The surface this nanobody covers on the UPF0127 protein PF1050 from Pyrococcus furiosus is built from a helical stretch and several loops. It is largely hydrophobic, with phenylalanines, leucines and a tryptophan among a few polar side chains.

The target sequence is: MLNVTKGKEIRIEVRFADNFIKRFLGLMFRKPRYVLIFVLPLETRINASVHGLFMREAIDVIFLNSNKEVVDLTVLKPWRFYVPKRPAKYIVEGPRGIIEALSVEVGDRLEWNRMI

The starting nanobody, numbered sequentially along its chain and not by an antibody scheme, is: QVQLQESGGGLVQAGGSLRLSCTTSGFTDSIIVASWFRQAPGEEREFVGAILLYPGKTDYADSVKGRFTISRDNAKNTFYLQMNSLKTEDTAVYYCAAVTLSSDDPSYGIIRRYWGQGTQVTVSS

The two are predicted to dock like this:
């Protein structure tokens, strides 16, 4: 996973939540060592909200527009809800520390490689 | 209108038991999570316990594990919090919450959380 704007990269498994069931389940009941990328059908704000239902631990969350530019960041605690400040097309959920490790700030552009 | 209404709160002595009820009405979307939270004066609302209604998986705060149990009665549109071995630190306003899942678009699920008004539980020594 690469922050293109800052030239920072981390080696982490990337998984995708590209249907409704996968997006609802998210990281429920898990302590992931991977990043889960939510792919929304369209760029949206309210429907890009995230939930901490049944989460085992707090996670880092990154919201990206259709150009993969960061529009918002948060730490999602168990049992909390969060609505992004700007519309998003992609949501990146991962272990605490990925925002810091990639030096992610609003306006940065991220890239990830999908395994073929 | 969607409503959750708590009942069964009151005054109880330490070591006693109390059963809270949460009656749901006006829901057009499926309830997928039922939960209880509590708030003591001057504190944030804290998680007590929840049930994912399908397949029935539960989770509880460590402070209440083994003492509190969530259950439901689908025929009455009601879910319960059974509180046993009550302690003075369990004194709080107890809120039920329901999480619904709906879709205006098959590609989207809208997740909403609804709160009840709360019921006071007071545990005296």

All structures and outcomes here are computed predictions, not measurements, and real binding may differ. Each mutant is made from the working design, the best so far, and compared with it.

The first mutant is A50V+K57S+I111L, with two substitutions in CDR2 and one in CDR3. The starting nanobody cannot be placed reliably on the target, so what its residues touch is unknown. The mutant ranks just as poorly, is no easier to place, and is not kept.

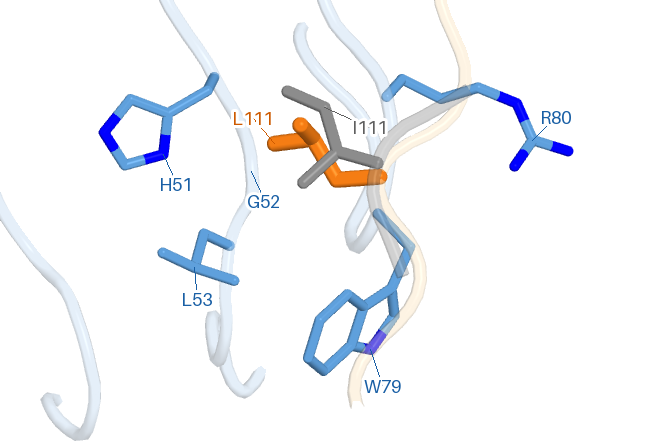
Binder I111L near target H51, L53 and W79, with the old binder laid onto the new pose, the old side chain gray, the new one orange and target residues blue. In every panel, a dashed line is a polar contact in that particular model; a bond that most other predictions lack is treated as absent in the text.

K57I+L101F removes a charge from CDR2 and puts a ring into CDR3, again with no known contacts to start from. The ranking does not move. The added hydrophobic surface leaves the binding mode unresolved.

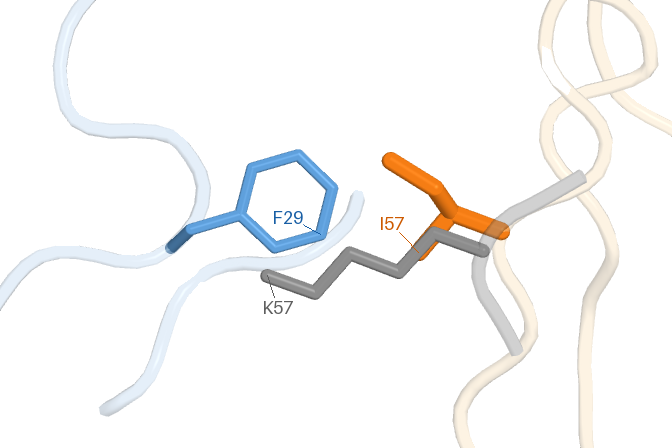
Binder K57I beside target F29.

V33Y+S107F+I111M places aromatic side chains in CDR1 and CDR3 and swaps a branched CDR3 residue for flexible methionine. It ranks as low as the start, with no dependable interface to interpret.

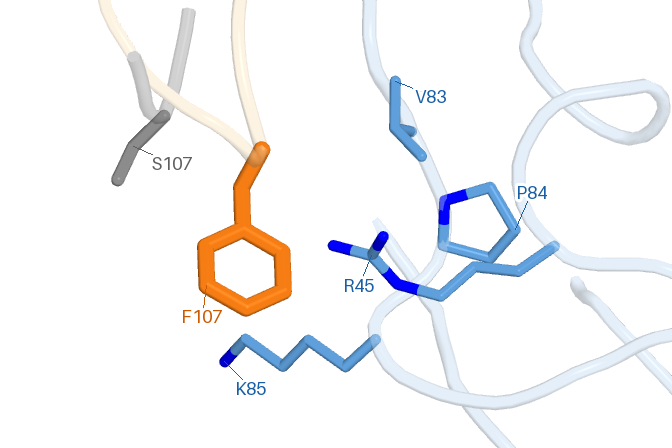
Binder S107F with target R45, V83, P84 and K85, the old binder overlaid on the new pose.

In Y108F+I111S, CDR3 loses a hydroxyl at one position and gains a small polar residue at another. The predicted effect is neutral, and the nanobody's position stays uncertain.

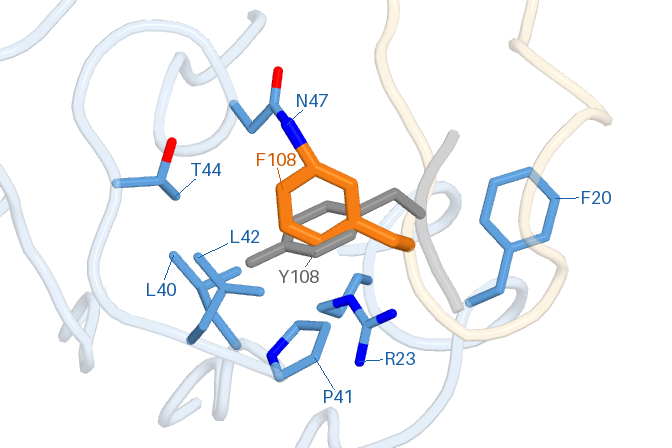
Binder Y108F among target F20, R23, P41 and N47.

A50L+Y108F+I111M combines a larger CDR2 side chain with two conservative CDR3 substitutions. This too ties with the start and finds no settled orientation, so the original sequence remains the working design.

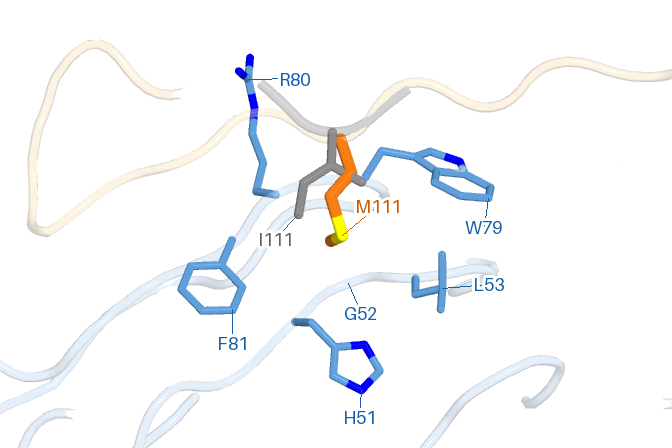
Binder I111M near target H51, W79 and F81, the old binder overlaid on the new pose.

D105L+Y108I+I111V replaces an acid and an aromatic in CDR3 with aliphatic residues and trims position 111 by one carbon. It ranks higher and becomes the working design. There is now an interface to read: binder L105 lies against target N47, I108 against target P41 and N47, and V111 among target F24, H51 and F81. Compact nonpolar side chains probably let the loop settle onto this surface, though no single substitution can take the credit.

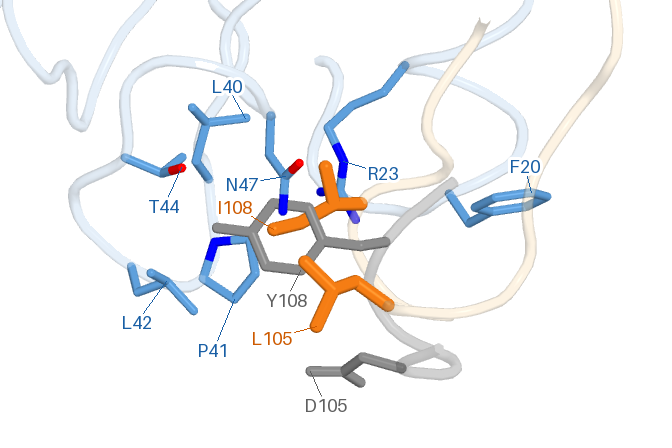
Binder Y108I and D105L with target R23, P41, L42 and N47.

Next comes L52W+S107V+R113W. Binder L52, in CDR2, touches target M28, F29 and F54. In CDR3, S107 meets target P41 and makes a backbone hydrogen bond to target R23, while R113 rests on target F81 and hydrogen-bonds to the backbone of target W79. The predicted effect is negative. The pose becomes unreliable, perhaps because two tryptophans crowd sites that are already occupied.

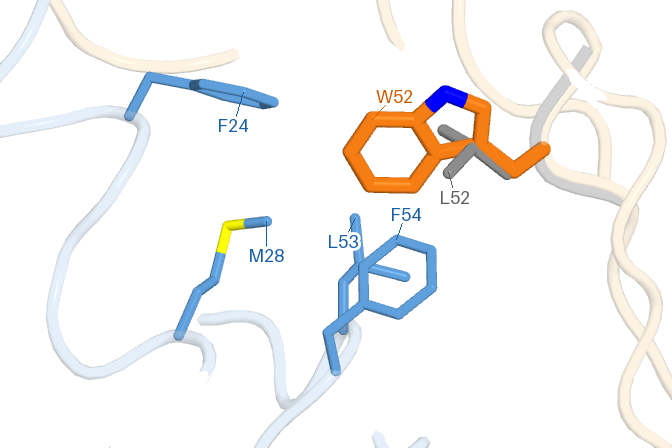
Binder L52W with target F24, M28, L53 and F54, the old binder overlaid on the new pose.

I32E+S107W changes a CDR1 residue lying on target F24, along with the serine beside target R23 and P41. This mutant ranks lower and cannot be placed with confidence. A carboxylate would be costly to bury against phenylalanine, and tryptophan may be too large for the serine's place; either could be responsible.

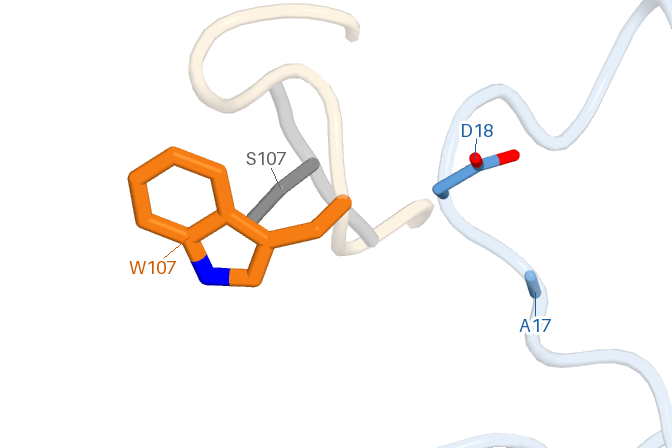
Binder S107W near target A17 and D18, the old binder overlaid on the new pose.

L105Y+I108F puts rings at two CDR3 positions that touch target N47, the second also touching target P41. The ranking is about level, and the working design stays. With the new pose in doubt, there are no contacts to explain the result.

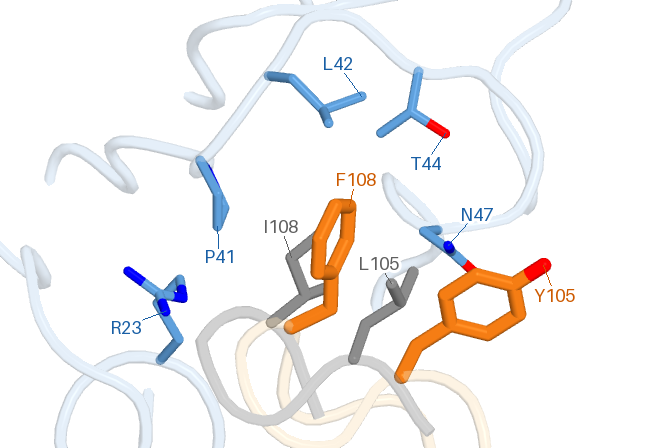
Binder I108F and L105Y with target R23, P41, L42 and N47.

V33I+A50L+K57W enlarges three residues in CDR1 and CDR2. Binder V33 touches target F54, A50 touches target F54 and W79, and K57 lies on target F29, close to the like charge of target R56. The mutant ranks lower and loses its defined orientation. Crowding around target F54 may outweigh any relief from removing the charge.

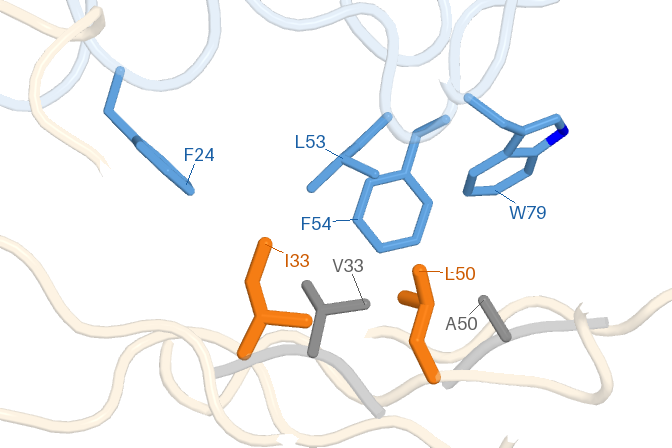
Binder A50L and V33I with target F24, L53, F54 and W79.

V111L+R113V lengthens the valine nestled among target F24, H51 and F81 and shortens the arginine that reaches target W79 and F81. Here the predicted effect is negative, with no trustworthy pose. Leucine may fit the site less well, and valine cannot offer a side-chain hydrogen bond, but the two effects are not separable.

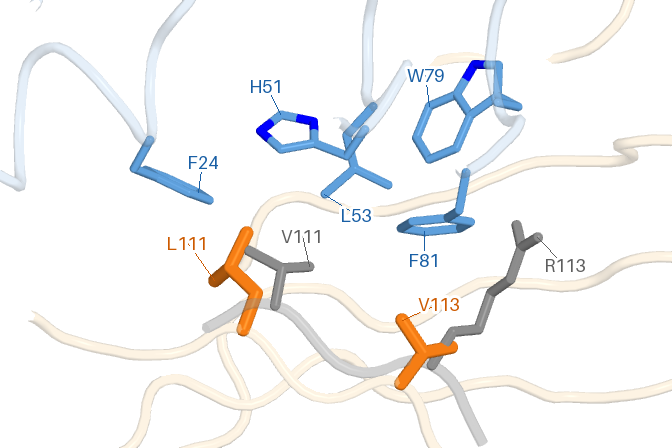
Binder V111L and R113V with target F24, H51, W79 and F81.

L101K+P106G+V111P alters three CDR3 residues: L101 rests on target F20, P106 grazes the same ring, and V111 occupies the site by target H51. It ranks below the working design, and its placement is unclear. A charge beside phenylalanine is a plausible cost, as is reshaping the loop by removing one proline and adding another.

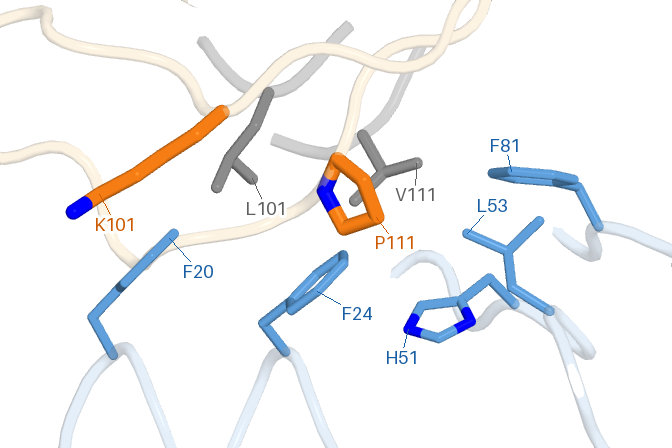
Binder V111P and L101K with target F20, F24, H51 and F81.

G109M+R113H gives a long side chain to a CDR3 glycine that only brushes target F20, and replaces the arginine at target W79 and F81. The ranking falls. No reliable contacts show why, although methionine may be hard to accommodate so near the target helix.

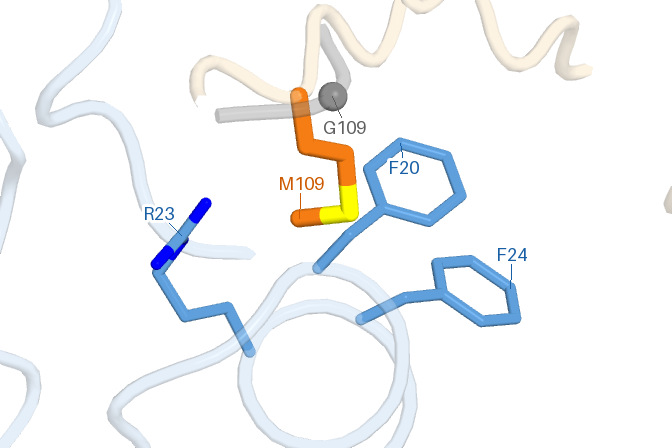
Binder G109M with target F20, R23 and F24.

L101V+I110S shrinks two CDR3 residues that touch target F20 and N47, respectively. The predicted effect is roughly neutral, and the pair is not carried forward. Binder V101 reaches target F20 and F24, while S110 stays against target N47 and hydrogen-bonds to its backbone. Nearby, the backbone hydrogen bond to target R23 passes from binder S107 to I108, and a contact with target N47 passes the other way. The loop seems to trade one set of interactions for an equivalent one.

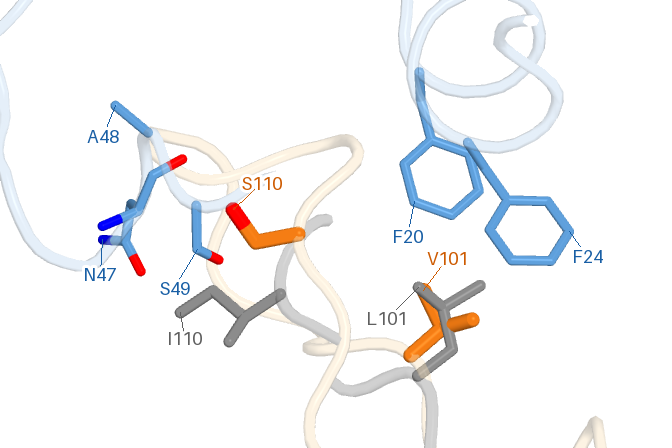
Binder I110S and L101V with target F20, F24 and N47.

V33F+I108L puts a ring where valine meets target F54 and moves the branch point of the side chain on target P41 and N47. This one ranks lower. Its pose is too uncertain to read, but extra bulk at binder position 33 is again a possible cause.

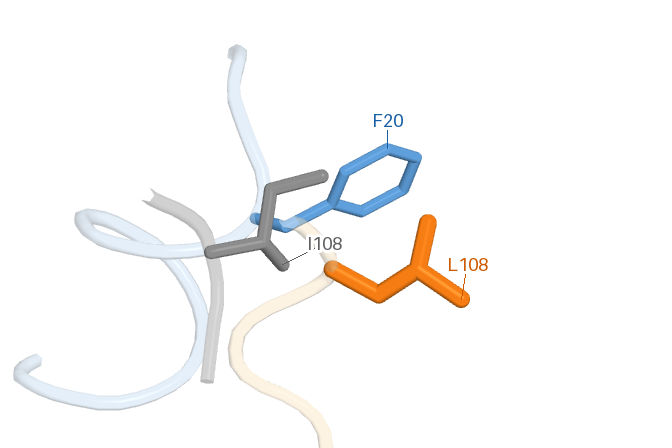
Binder I108L near target F20, the old binder overlaid on the new pose.

P106M+S107Y+R113Y replaces the proline that skims target F20, the serine at target R23 and P41, and the arginine at target W79 and F81. It ranks about the same and is not adopted. The binding mode is unresolved, so contacts cannot say why such large changes matter so little.

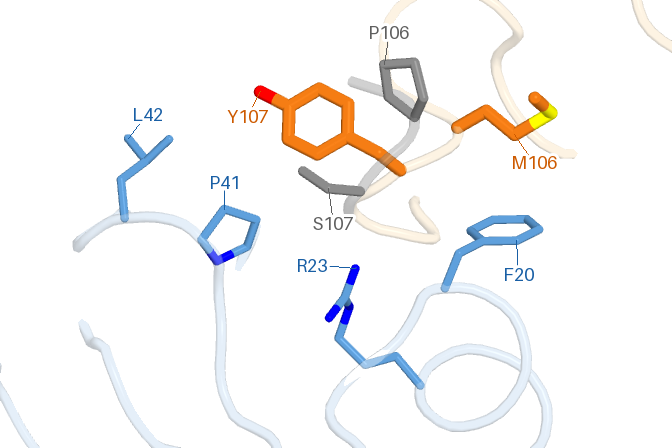
Binder S107Y and P106M with target F20, R23, P41 and L42.

G109P+R113Q returns to the glycine at the edge of target F20 and the arginine bonded to the backbone of target W79. The predicted effect is large and positive, and both substitutions enter the working design. Binder P109 now sits against target F20, R23 and F24, while Q113 keeps the contact with target F81 without the hydrogen bond. Elsewhere, binder V33, L101 and S103 gain contacts with target W79, F24 and F20, respectively, and binder D59 loses a salt bridge to target R56. Proline plausibly stiffens the loop while offering a compact surface to the helix, but its share cannot be separated from the glutamine's.

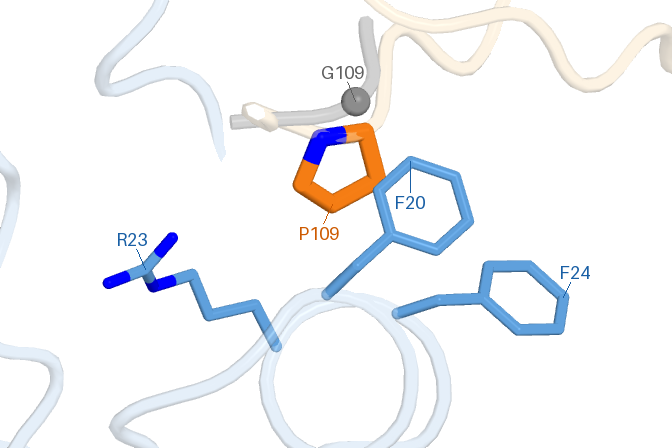
Binder G109P with target F20, R23 and F24.

D59W+L101V+S107V changes the CDR2 aspartate on target F54, the leucine on target F20 and F24, and the serine with the backbone bond to target R23. It ranks far lower, and no clear pose survives. Because L101V was tolerated in an earlier combination, suspicion falls more on the bulky tryptophan or the branched residue at 107, though the background has since changed.

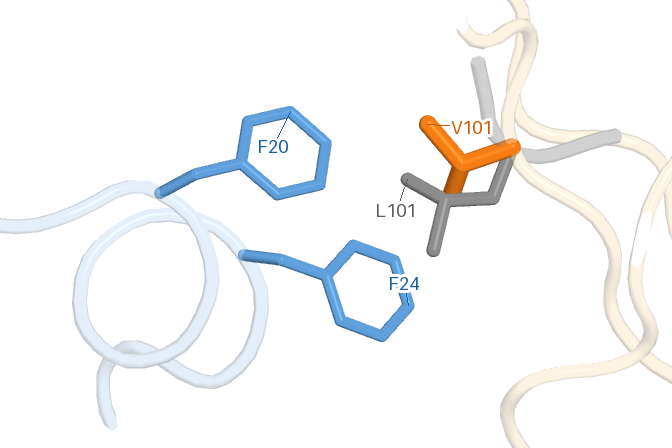
Binder L101V with target F20 and F24.

K57V+D104Y removes two charges: the CDR2 lysine lying on target F29 and a CDR3 aspartate hydrogen-bonded to target N47. The mutant ranks higher and is kept. Binder V57 holds the contact with target F29, Y104 lies against target N47 in place of the hydrogen bond, and P106 loses touch with target P41. Uncharged side chains may be cheaper to bury here, although either substitution could account for the gain.

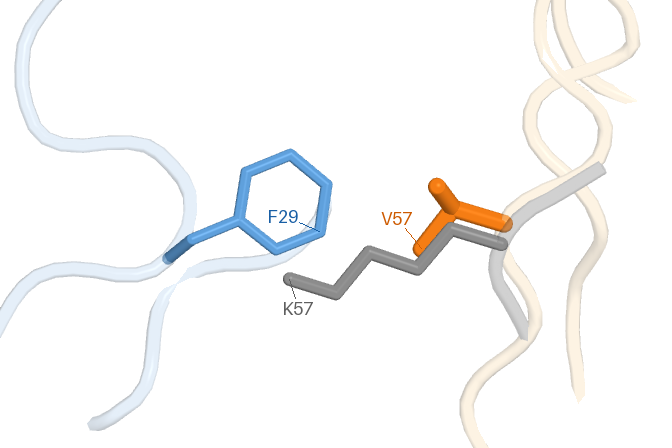
Binder K57V beside target F29.

The best design overall is therefore K57V+D104Y+D105L+Y108I+G109P+I111V+R113Q. It ranks far higher than the start, and its interface is predicted with moderate confidence.

Its sequence is: QVQLQESGGGLVQAGGSLRLSCTTSGFTDSIIVASWFRQAPGEEREFVGAILLYPGVTDYADSVKGRFTISRDNAKNTFYLQMNSLKTEDTAVYYCAAVTLSSYLPSIPIVRQYWGQGTQVTVSS

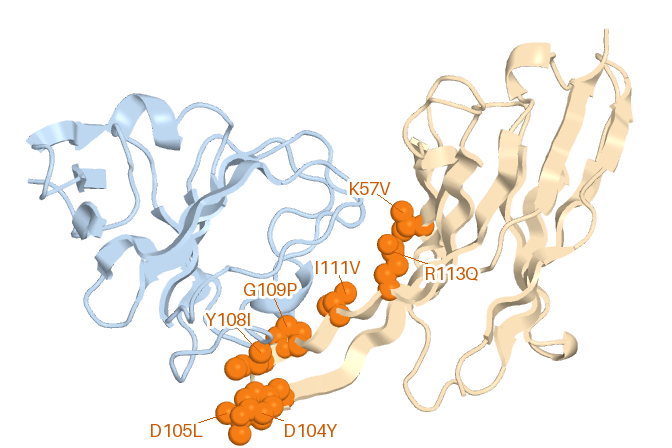
The whole final complex, with the target pale blue, the binder pale orange and side chains that differ from the start as orange spheres.

For this target, the predictions favor compact, mostly nonpolar side chains fitted against aromatic rings. CDR3 carries much of the interface: L101 and P109 cover target F20 and F24, I108 meets target P41, and V111 sits among target F24, H51 and F81. Around them, the favored design has a small serine at 107 with a backbone bond to target R23, neutral Q113 on target F81, and Y104 on target N47, where a ring is accommodated. Outside CDR3, binder I32 touches target F24, small V33 and A50 meet target F54 and W79, aliphatic L52 and V57 cover target F29, and framework F37 and F47 lie against target W79.

The predictions tend to disfavor extra bulk at binder positions 33, 50, 52 and 59, all facing target F54, and new charges at binder positions 32 and 101, facing the helix. No mutant that enlarges binder S107 or replaces V111 ranks higher. These preferences are inferred from combined substitutions, but together they suggest that close fit counts for more here than added hydrophobic bulk or keeping every hydrogen bond and salt bridge.